Biochemist: Two sequences frame this discussion. The target is a NIPSNAP domain-containing protein from Ketogulonicigenium vulgare: MILEITSYTPHDGMAEAVLAHRKRGCDVRAAMGLPRGDVYLLVDGTGPVVRWLCQYPDRAAFDADMAARALSPDFAVQREEMGKLIAGFSREVFTKE
The binder is an antibody Fv, numbered sequentially along each chain, and its starting VH and VL are: VH: QVQLLESGAVLARPGTSVKISCKASGFNFISQLFHWVKQRPGQGLEWIGGNLPLLDKTMYDPKFQGRVTITADTSTSTVFMELSSLRSEDTAVYYCARSENDAFAYWGQGTLVTVSS VL: DIQMTQSPSSLSASVGDRVTITCKASQDVYFYLSWYQQKPEKAPKSLIYYIDKLEDGVPSRFSGSGSGTDYTLTISSLQPEDFATYYCLQNLFTILTFGGGTKVEIK

Computed backbone of the complex, before any changes:
């Protein structure tokens, strides 16, 4: 079991726009036949306020998802549009123990 | 231990075709995004195209569209690049690479293709 | 197509110098920029992904940064083994583009 977390730091005043855009990103993923994942808003703690989480059965499934995103023109548009809204981006990948 | 092992150097005549290979090991082959990169002698790197074997999906830089064919054979875990109608400017080292974190994290050793009369 | 212009095309520096290499993109590529090192007769090696994330085993003297269309690779204290050519790569869209390269020569 693999967990992917992407984290988004909005530009000042852009938190609602980032949240809405990441939710639309889930729709693009569904249209590609990929898992939607879940969008979270940070309510306690520090760090990036919008996060997207997605689980995969194994490393091969995660790798295939990453590859499919890289080849998708529709997902490339999602990456560009998000880029305009955020000051920071990170990806972390975990194994379930 | 991810490995990408490319085929040996090729000497070819103008107007012919060459097909070079990149045998992959140490990971699940079909789930990876593979790339081919050209480097002419003394020149920089040029991206040719990419392939995801799982979906049999390929993208090409328009500069190479129509002369290059990238394919994969899942039974041998091998990605191929075929270049047709060879010209002197096709003399180059051709690298295969594999994506990780939206970067080319793993590279083959390169295949020298020499086009001469 | 997104064009990537690297500068300088070559430079000479001494061991211990701070070296800065730039890539200018024809449009913002946001976080989708990586850096590669290539030594003579060798395949390229990935150094940095997502602008500023170091690959495993890459020395901390290497760092990346970027704002707008301008992206920078910095070597804080040049070492003899850093003699190489450096390339940037953008992968914002489905067509990928390398910079022209910067050759770093040790005086």
């Amino acid at each position: 079991m693999i967990l992917e977390i992407t984290s988004y730091t909005p530009h000042d005043g852009m938190a609602e726009a980032v949240l809405a855009h990441r939710k639309r990103g889930c729709d693009v993923r569904a249209a590609m036949g990929l898992p939607r994942g879940d969008v979270y808003l940070l309510v306690d703690g520090t760090g990036p306020v919008v996060r997207w989480l997605c689980q995969y059965p194994d490393r091969a499934a995660f790798d295939a998802d990453m590859a499919a995103r890289a080849l998708s023109p529709d997902f490339a548009v999602q990456r560009e549009e998000m880029g305009k809204l955020i000051a920071g981006f990170s990806r972390e990948v975990f194994t379930k123990e | 231990q991810v490995q990408l092992l490319e085929s040996g150097a090729v000497l070819a005549r103008p107007g012919t075709s060459v097909k070079i290979s990149c045998k992959a090991s140490g990971f699940n082959f079909i789930s990876q995004l593979f790339h081919w990169v050209k480097q002419r002698p003394g020149q920089g790197l040029e991206w040719i195209g990419g392939n995801l074997p799982l979906l049999d999906k390929t993208m090409y830089d328009p500069k190479f569209q129509g002369r290059v064919t990238i394919t994969a054979d899942t039974s041998t875990s091998t990605v191929f690049m075929e270049l047709s109608s060879l010209r002197s400017e096709d003399t180059a080292v051709y690298y295969c690479a594999r994506s990780e974190n939206d970067a080319f994290a793993y590279w083959g050793q390169g295949t020298l293709v020499t086009v001469s009369s | 197509d997104i064009q990537m212009t690297q500068s300088p095309s070559s430079l000479s520096a001494s061991v211990g110098d701070r070296v800065t290499i730039t890539c200018k993109a024809s449009q913002d590529v946001y976080f989708y920029l990586s850096w590669y090192q290539q030594k003579p007769e060798k395949a390229p090696k990935s150094l940095i992904y997502y602008i500023d994330k170091l690959e495993d085993g890459v020395p901390s003297r290497f760092s990346g940064s970027g704002s707008g269309t301008d992206y920078t690779l910095t070597i804080s204290s040049l070492q003899p083994e850093d003699f190489a050519t450096y390339y940037c790569l953008q992968n914002l869209f489905t067509i990928l583009t390398f910079g022209g390269g910067t050759k770093v020569e040790i005086k």
Where do they meet?

Structural biologist: Mostly on target helices. VH loops cover A60, D63, A64, A67 and L71, while VL loops cover the stretch from L71 through R79, E80 and G83 to the strand residues I86, F89 and R91. The surface is mixed: small alanines and greasy L71 at one end, charged side chains at the other. Both the structures and the binding effects here are computed estimates, and no experiment has tested them.

Biochemist: Take VH L33->V / VH D102->P / VL Y32->L, in CDR-H1, CDR-H3 and CDR-L1. What happens?

Structural biologist: This variant ranks far lower, so the parent sequence stays. In the parent, VH L33 packs against target A67 and L71, VH D102 forms a salt bridge with target R79 and R91, and VL Y32 lies on R79. The variant's placement is too uncertain to read new contacts. Proline has no charge to offer the arginines, which may contribute, but the three mutations can't be separated.

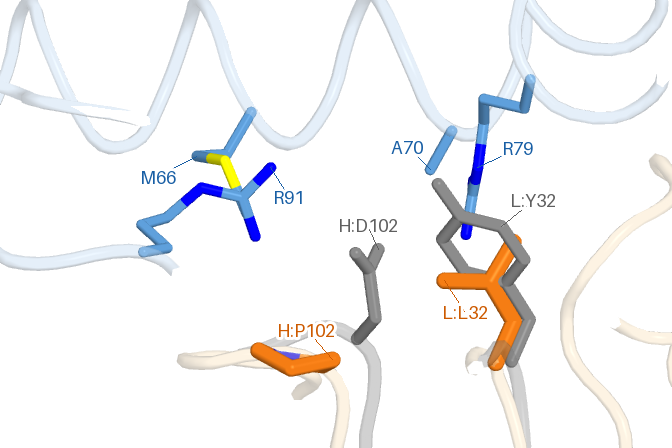
VH D102->P and VL Y32->L, with old side chains gray, new ones orange and target residues blue, including R79 and R91, laid onto the parent's pose. Only one of the repeated predictions is pictured each time, with dashes for its possible hydrogen bonds; the text follows the consensus of the predictions, so the two can differ.

Biochemist: And VH L33->W / VH L52->F / VH M59->F, which puts aromatics into CDR-H1 and CDR-H2?

Structural biologist: The calculation strongly disfavors it, and the parent is kept. All three original side chains pack on target L71, and L33 and L52 also touch A67. No reliable pose emerges for the variant. The added bulk is probably hard to fit against this patch, though which mutation matters most is unknown.

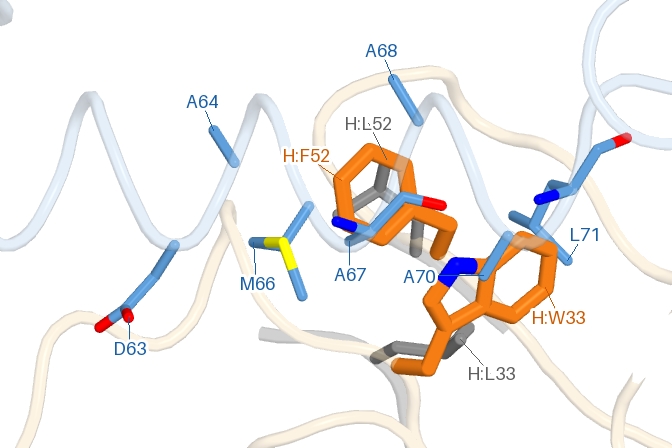
VH L33->W and VH L52->F laid onto the parent's pose, near target A67 and L71.

Biochemist: What about three neighbors in CDR-H1, VH S31->W / VH Q32->H / VH L33->M?

Structural biologist: Predicted to be severely harmful, so nothing carries forward. VH S31 sits against target A60 and A64 and shares a backbone-to-backbone hydrogen bond with A64; Q32 hydrogen-bonds to D63; L33 covers A67 and L71. The variant's own contacts can't be trusted. Tryptophan is far larger than serine, a likely problem beside the alanines, but the blame can't be assigned.

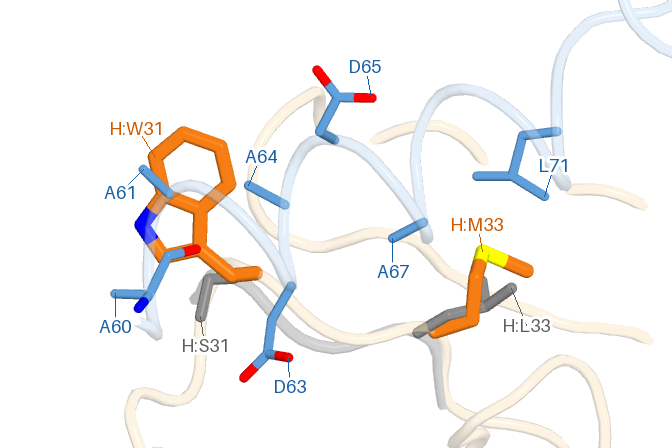
VH S31->W and VH L33->M laid onto the parent's pose, near target A60, A64, A67 and L71.

Biochemist: Now a single mutation in CDR-L1, VL Y30->I.

Structural biologist: It ranks far lower, and the parent stands. VL Y30 spans target E80, G83 and K84, whereas I30 keeps only G83. Isoleucine is smaller and lacks the ring, which probably explains the lost reach. Elsewhere, the model also loses the VH D102 salt bridge with R79 and a hydrogen bond from the VL N91 backbone to R79.

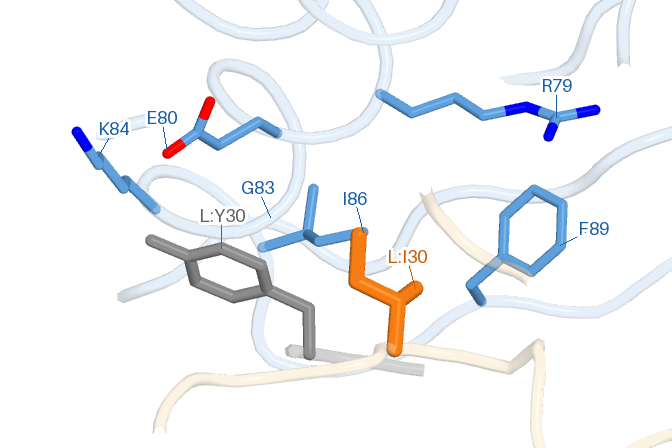
VL Y30->I, near target E80, G83 and K84.

Biochemist: Suppose the light chain takes VL Y30->W / VL F31->S in CDR-L1 and VL L92->R in CDR-L3.

Structural biologist: That variant is also heavily disfavored by the calculation; the parent is unchanged. VL F31 packs on target I86, G88 and F89, and VL L92 on R79 and E80. The new interface isn't resolved with any certainty. An arginine placed near target R79 could add repulsion, one plausible contributor among three.

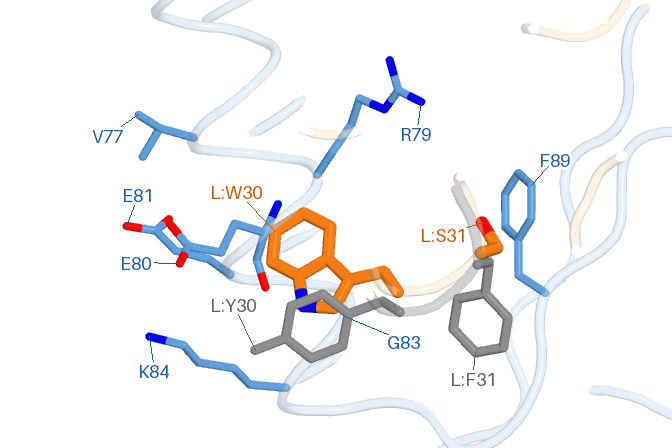
VL Y30->W and VL F31->S laid onto the parent's pose, near target E80, G83, K84 and F89.

Biochemist: How does VH S31->R / VL Y30->M / VL Y32->L fare?

Structural biologist: Far worse than the parent, by prediction, so it is dropped. The mutations disturb VH S31's place beside target A60 and A64, VL Y30's contacts with E80, G83 and K84, and VL Y32's packing on R79. What replaces them is unclear in the model. Arginine's size and charge may suit the small alanines poorly, but the mutations come as a set.

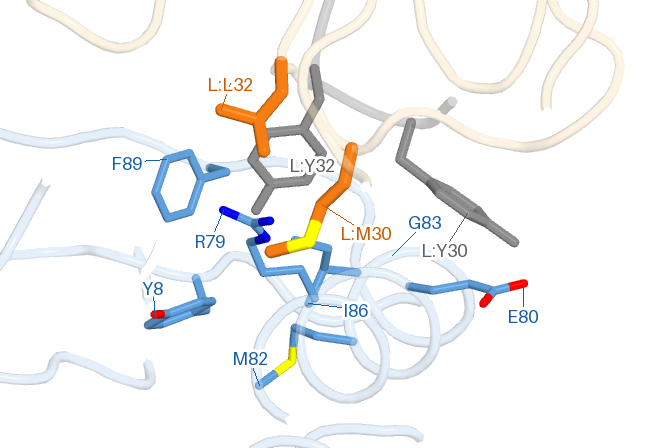
VL Y30->M and VL Y32->L, near target R79, E80 and G83.

Biochemist: Next, VH Q32->T in CDR-H1 with VL Y32->F in CDR-L1 and VL L92->Y in CDR-L3.

Structural biologist: This one ranks far lower too, leaving the parent in place. VH Q32 hydrogen-bonds to target D63, and VL Y32 and L92 both pack on R79. The variant has no dependable pose. Threonine is shorter than glutamine and may not reach D63 as well; how much each mutation costs is unknown.

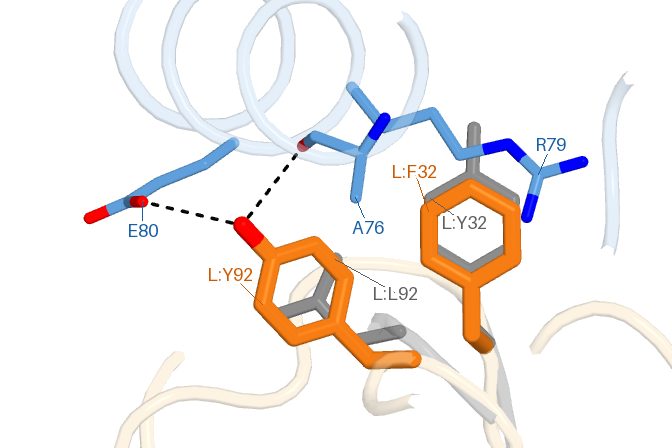
VL Y32->F and VL L92->Y, near target A76, R79 and E80.

Biochemist: And VH L33->W / VH E100->N / VL F93->M, in CDR-H1, CDR-H3 and CDR-L3?

Structural biologist: Predicted to be badly harmful; the parent remains. VH L33 again loses its leucine against target A67 and L71. VH E100 has only a marginal contact with R59, and VL F93 packs on A76 and E80. With the pose unsettled, the contacts can't say which change does the damage.

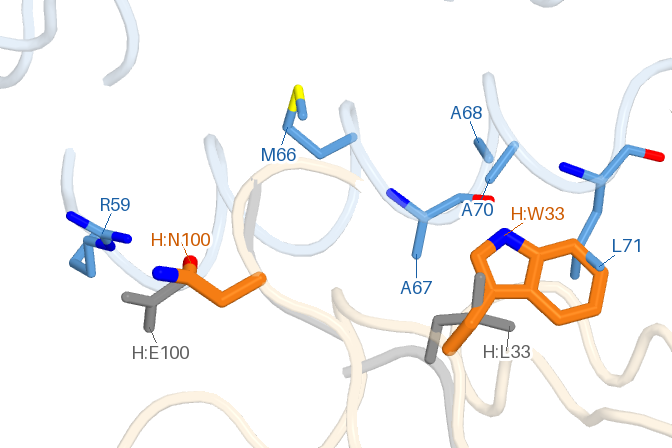
VH L33->W and VH E100->N laid onto the parent's pose, near target R59, A67 and L71.

Biochemist: Consider VL T94->V alone, in CDR-L3.

Structural biologist: It ranks higher, and V94 joins the parent sequence. Both threonine and valine pack on target L71, S72 and P73. Valine swaps a hydroxyl for a methyl, which probably suits greasy L71 and P73 better. The model drops some contacts elsewhere, including the VH D102 salt bridge with R79, and those losses don't explain the gain.

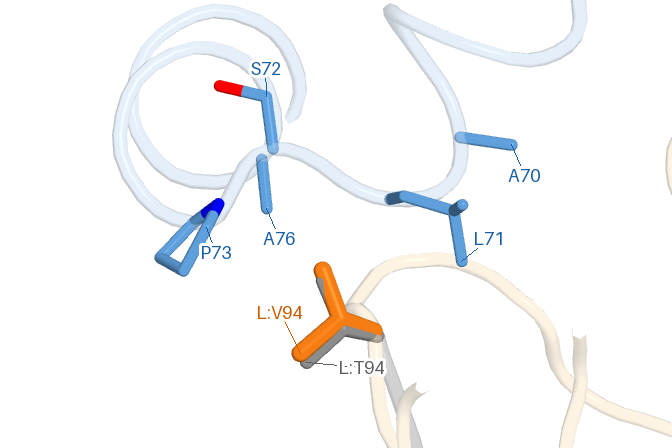
VL T94->V, near target L71, S72 and P73.

Biochemist: On that new parent, what does VL Y32->D do in CDR-L1?

Structural biologist: It ranks lower, so Y32 stays. The tyrosine packs on target R79; the aspartate instead forms a salt bridge with it. Opposite charges do attract, yet here the pairing seems not to repay the loss of the larger aromatic surface.

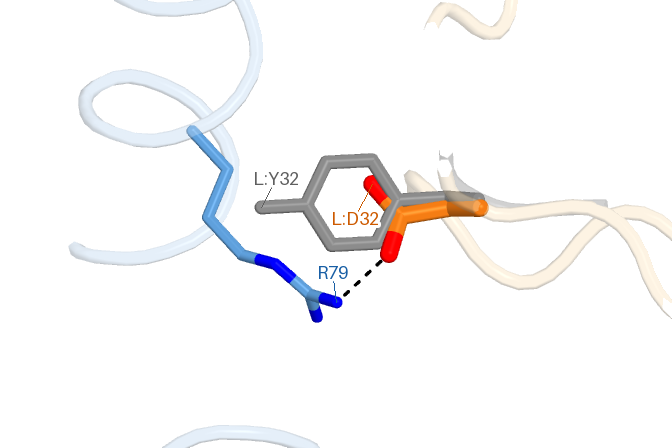
VL Y32->D, near target R79.

Biochemist: What about VH F104->L in CDR-H3 with VL Y30->I / VL F31->V in CDR-L1?

Structural biologist: This variant is favored by the calculation, and all three mutations enter the parent. VL I30 keeps target G83 but gives up E80 and K84, and V31 narrows its packing to F89. VH position 104 has no steady target contact before or after. In exchange, VL Q27 hydrogen-bonds to E80 and VL Y32 to R79, which may offset the losses. Y30->I fared badly alone on the starting sequence, so its effect seems to depend on context.

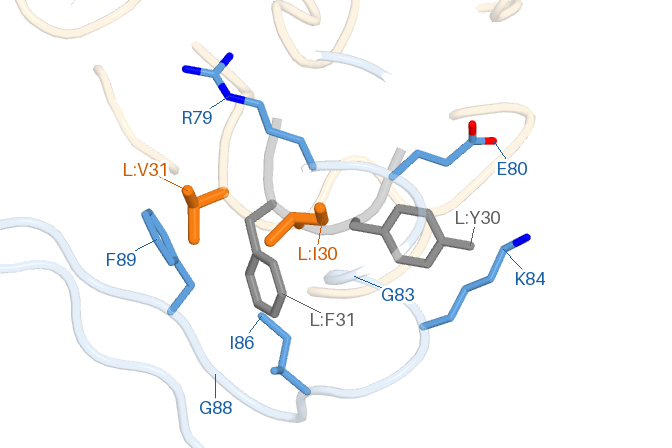
VL Y30->I and VL F31->V, near target R79, E80, G83 and F89.

Biochemist: Back to CDR-H1, with VH L33->D on its own.

Structural biologist: Predicted to be severely harmful, and the parent holds. L33 packs on target A67 and L71, while the aspartate variant yields no trustworthy placement. A negative charge facing a greasy patch is the likely reason, and here no other mutation shares the blame.

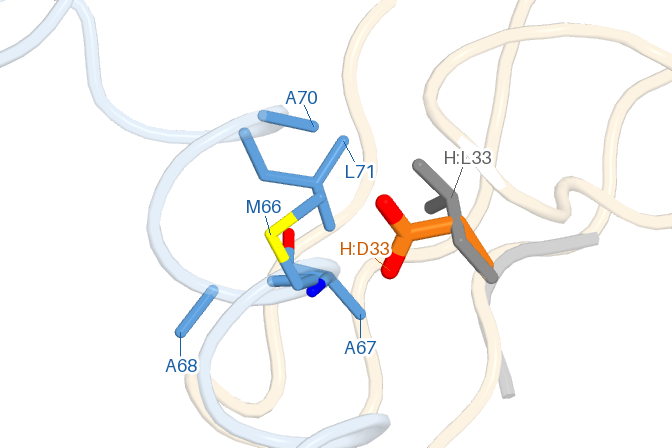
VH L33->D laid onto the parent's pose, near target A67 and L71.

Biochemist: Try VH S31->N in CDR-H1 with VL Y32->F and VL L92->F in CDR-L1 and CDR-L3.

Structural biologist: It ranks far lower and is set aside, although many contacts survive. VH N31 keeps target A60 and A64 and adds a hydrogen bond to the A60 backbone. VL F92 gains E80 and a backbone hydrogen bond to R79. VL F32 still packs on R79 and adds F89, but loses tyrosine's hydrogen bond to R79. That loss may matter, though the contacts alone don't account for so large a drop.

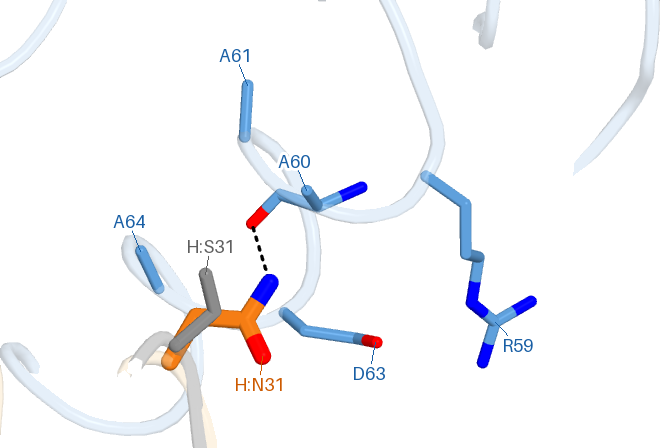
VH S31->N, near target A60, D63 and A64.

Biochemist: And the single mutation VH N28->D, also in CDR-H1?

Structural biologist: Harmless, by prediction: it ranks about level with the parent, which is retained. Both asparagine and aspartate pack on target A60. They are similar in size, and the added charge seems to make little difference there.

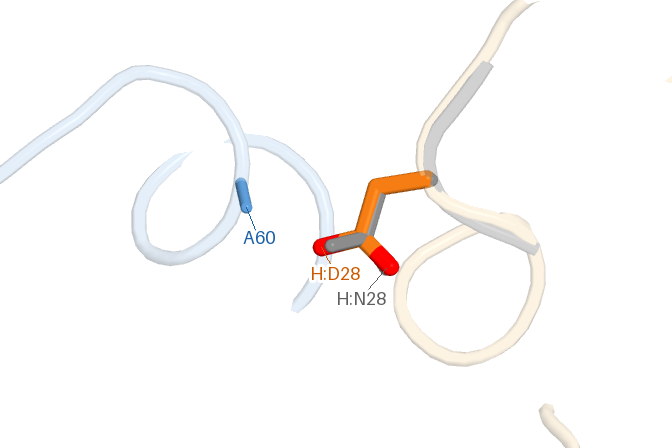
VH N28->D, near target A60.

Biochemist: How about VH L33->I / VL I30->R / VL Y32->V?

Structural biologist: The calculation strongly disfavors this variant, so the parent persists. The parent has VH L33 on target A67 and L71, VL I30 on G83, and VL Y32 both packing on and hydrogen-bonding to R79. The replacement contacts are not reliably modeled. Valine cannot make tyrosine's side-chain hydrogen bond, a possible cost, but the effects are entangled.

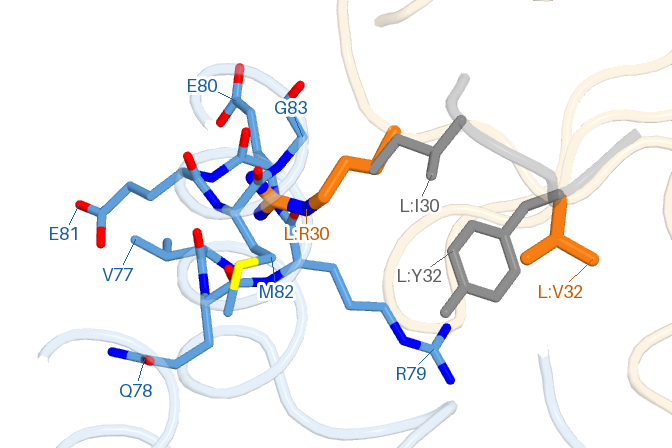
VL I30->R and VL Y32->V laid onto the parent's pose, near target R79, E80 and G83.

Biochemist: Now VH N28->D again, joined by VL D28->S in CDR-L1 and VL L96->N in CDR-L3.

Structural biologist: Together they rank higher and become part of the parent. VH D28 keeps its packing on target A60, and that mutation alone was neutral on this same parent. The gain therefore seems to need one or both VL changes. Yet VL D28 only grazes G83, S28 has no steady contact, and position 96 has none before or after, so the contacts leave the improvement unexplained.

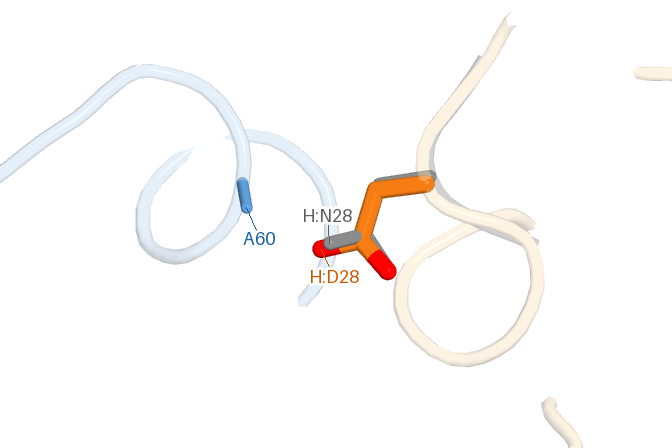
VH N28->D, near target A60.

Biochemist: Then VH G50->M / VH L52->Y in CDR-H2, with VL Y32->W in CDR-L1?

Structural biologist: It ranks far lower, and the parent is kept. There are apparent gains: VH M50 packs on target L71, and Y52 hydrogen-bonds to the A64 backbone. But VL W32 loses the hydrogen bond to R79, VH K57 loses one to the L71 backbone, and VL V94 loses S72. Larger side chains in CDR-H2 may be displacing useful neighbors, though the cause isn't isolated.

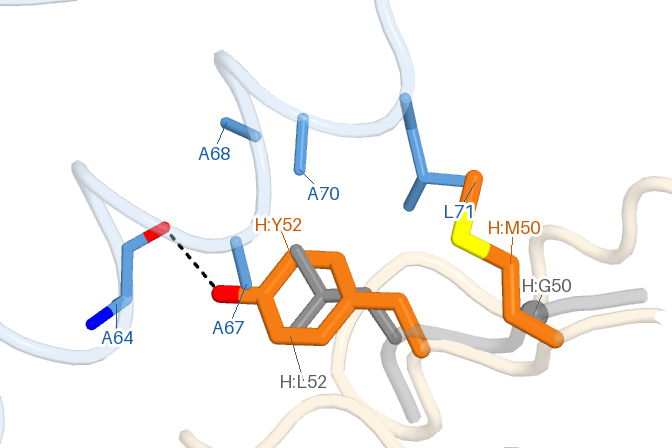
VH G50->M and VH L52->Y, near target A64, A67 and L71.

Biochemist: So which sequence comes out on top?

Structural biologist: The parent sequence that came through that comparison, predicted to rank far higher than the start. It carries VH N28->D / VH F104->L and VL D28->S / VL Y30->I / VL F31->V / VL T94->V / VL L96->N: VH: QVQLLESGAVLARPGTSVKISCKASGFDFISQLFHWVKQRPGQGLEWIGGNLPLLDKTMYDPKFQGRVTITADTSTSTVFMELSSLRSEDTAVYYCARSENDALAYWGQGTLVTVSS VL: DIQMTQSPSSLSASVGDRVTITCKASQSVIVYLSWYQQKPEKAPKSLIYYIDKLEDGVPSRFSGSGSGTDYTLTISSLQPEDFATYYCLQNLFVINTFGGGTKVEIK

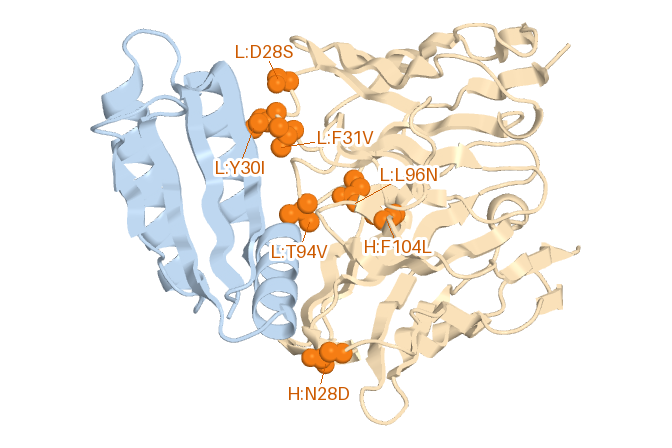
The whole modeled complex, with the target pale blue, the binder pale orange and side chains that differ from the start as orange spheres.

Biochemist: What does this target want from a binder?

Structural biologist: The predictions favor a greasy, well-fitted patch around target L71. VH L33 is central: aspartate fails there alone, and valine, isoleucine, methionine and tryptophan all fail in company. VH L52 and M59 support it, and VL 94 prefers valine to threonine.

Beside target A60 and A64, keep VH S31 small; tryptophan, arginine and even asparagine appear only in failing variants. VH 28 accepts asparagine or aspartate. VH Q32 and D102 supply polar and charged partners for target D63 and R91, and their replacements fail only in combinations, so their individual value is less certain.

Near target R79, keep VL Y32. Aspartate ranks lower alone, and leucine, phenylalanine, valine and tryptophan all sit in failing sets. VL L92 also looks best left alone, with the same doubt about combinations. VL 30 and 31 can be smaller and aliphatic, but only in the right context.

Avoid charge against L71 and bulk against the alanines, and don't judge a mutation by its contact count: a new salt bridge can accompany a loss, and a gain can come from positions that hardly meet the target.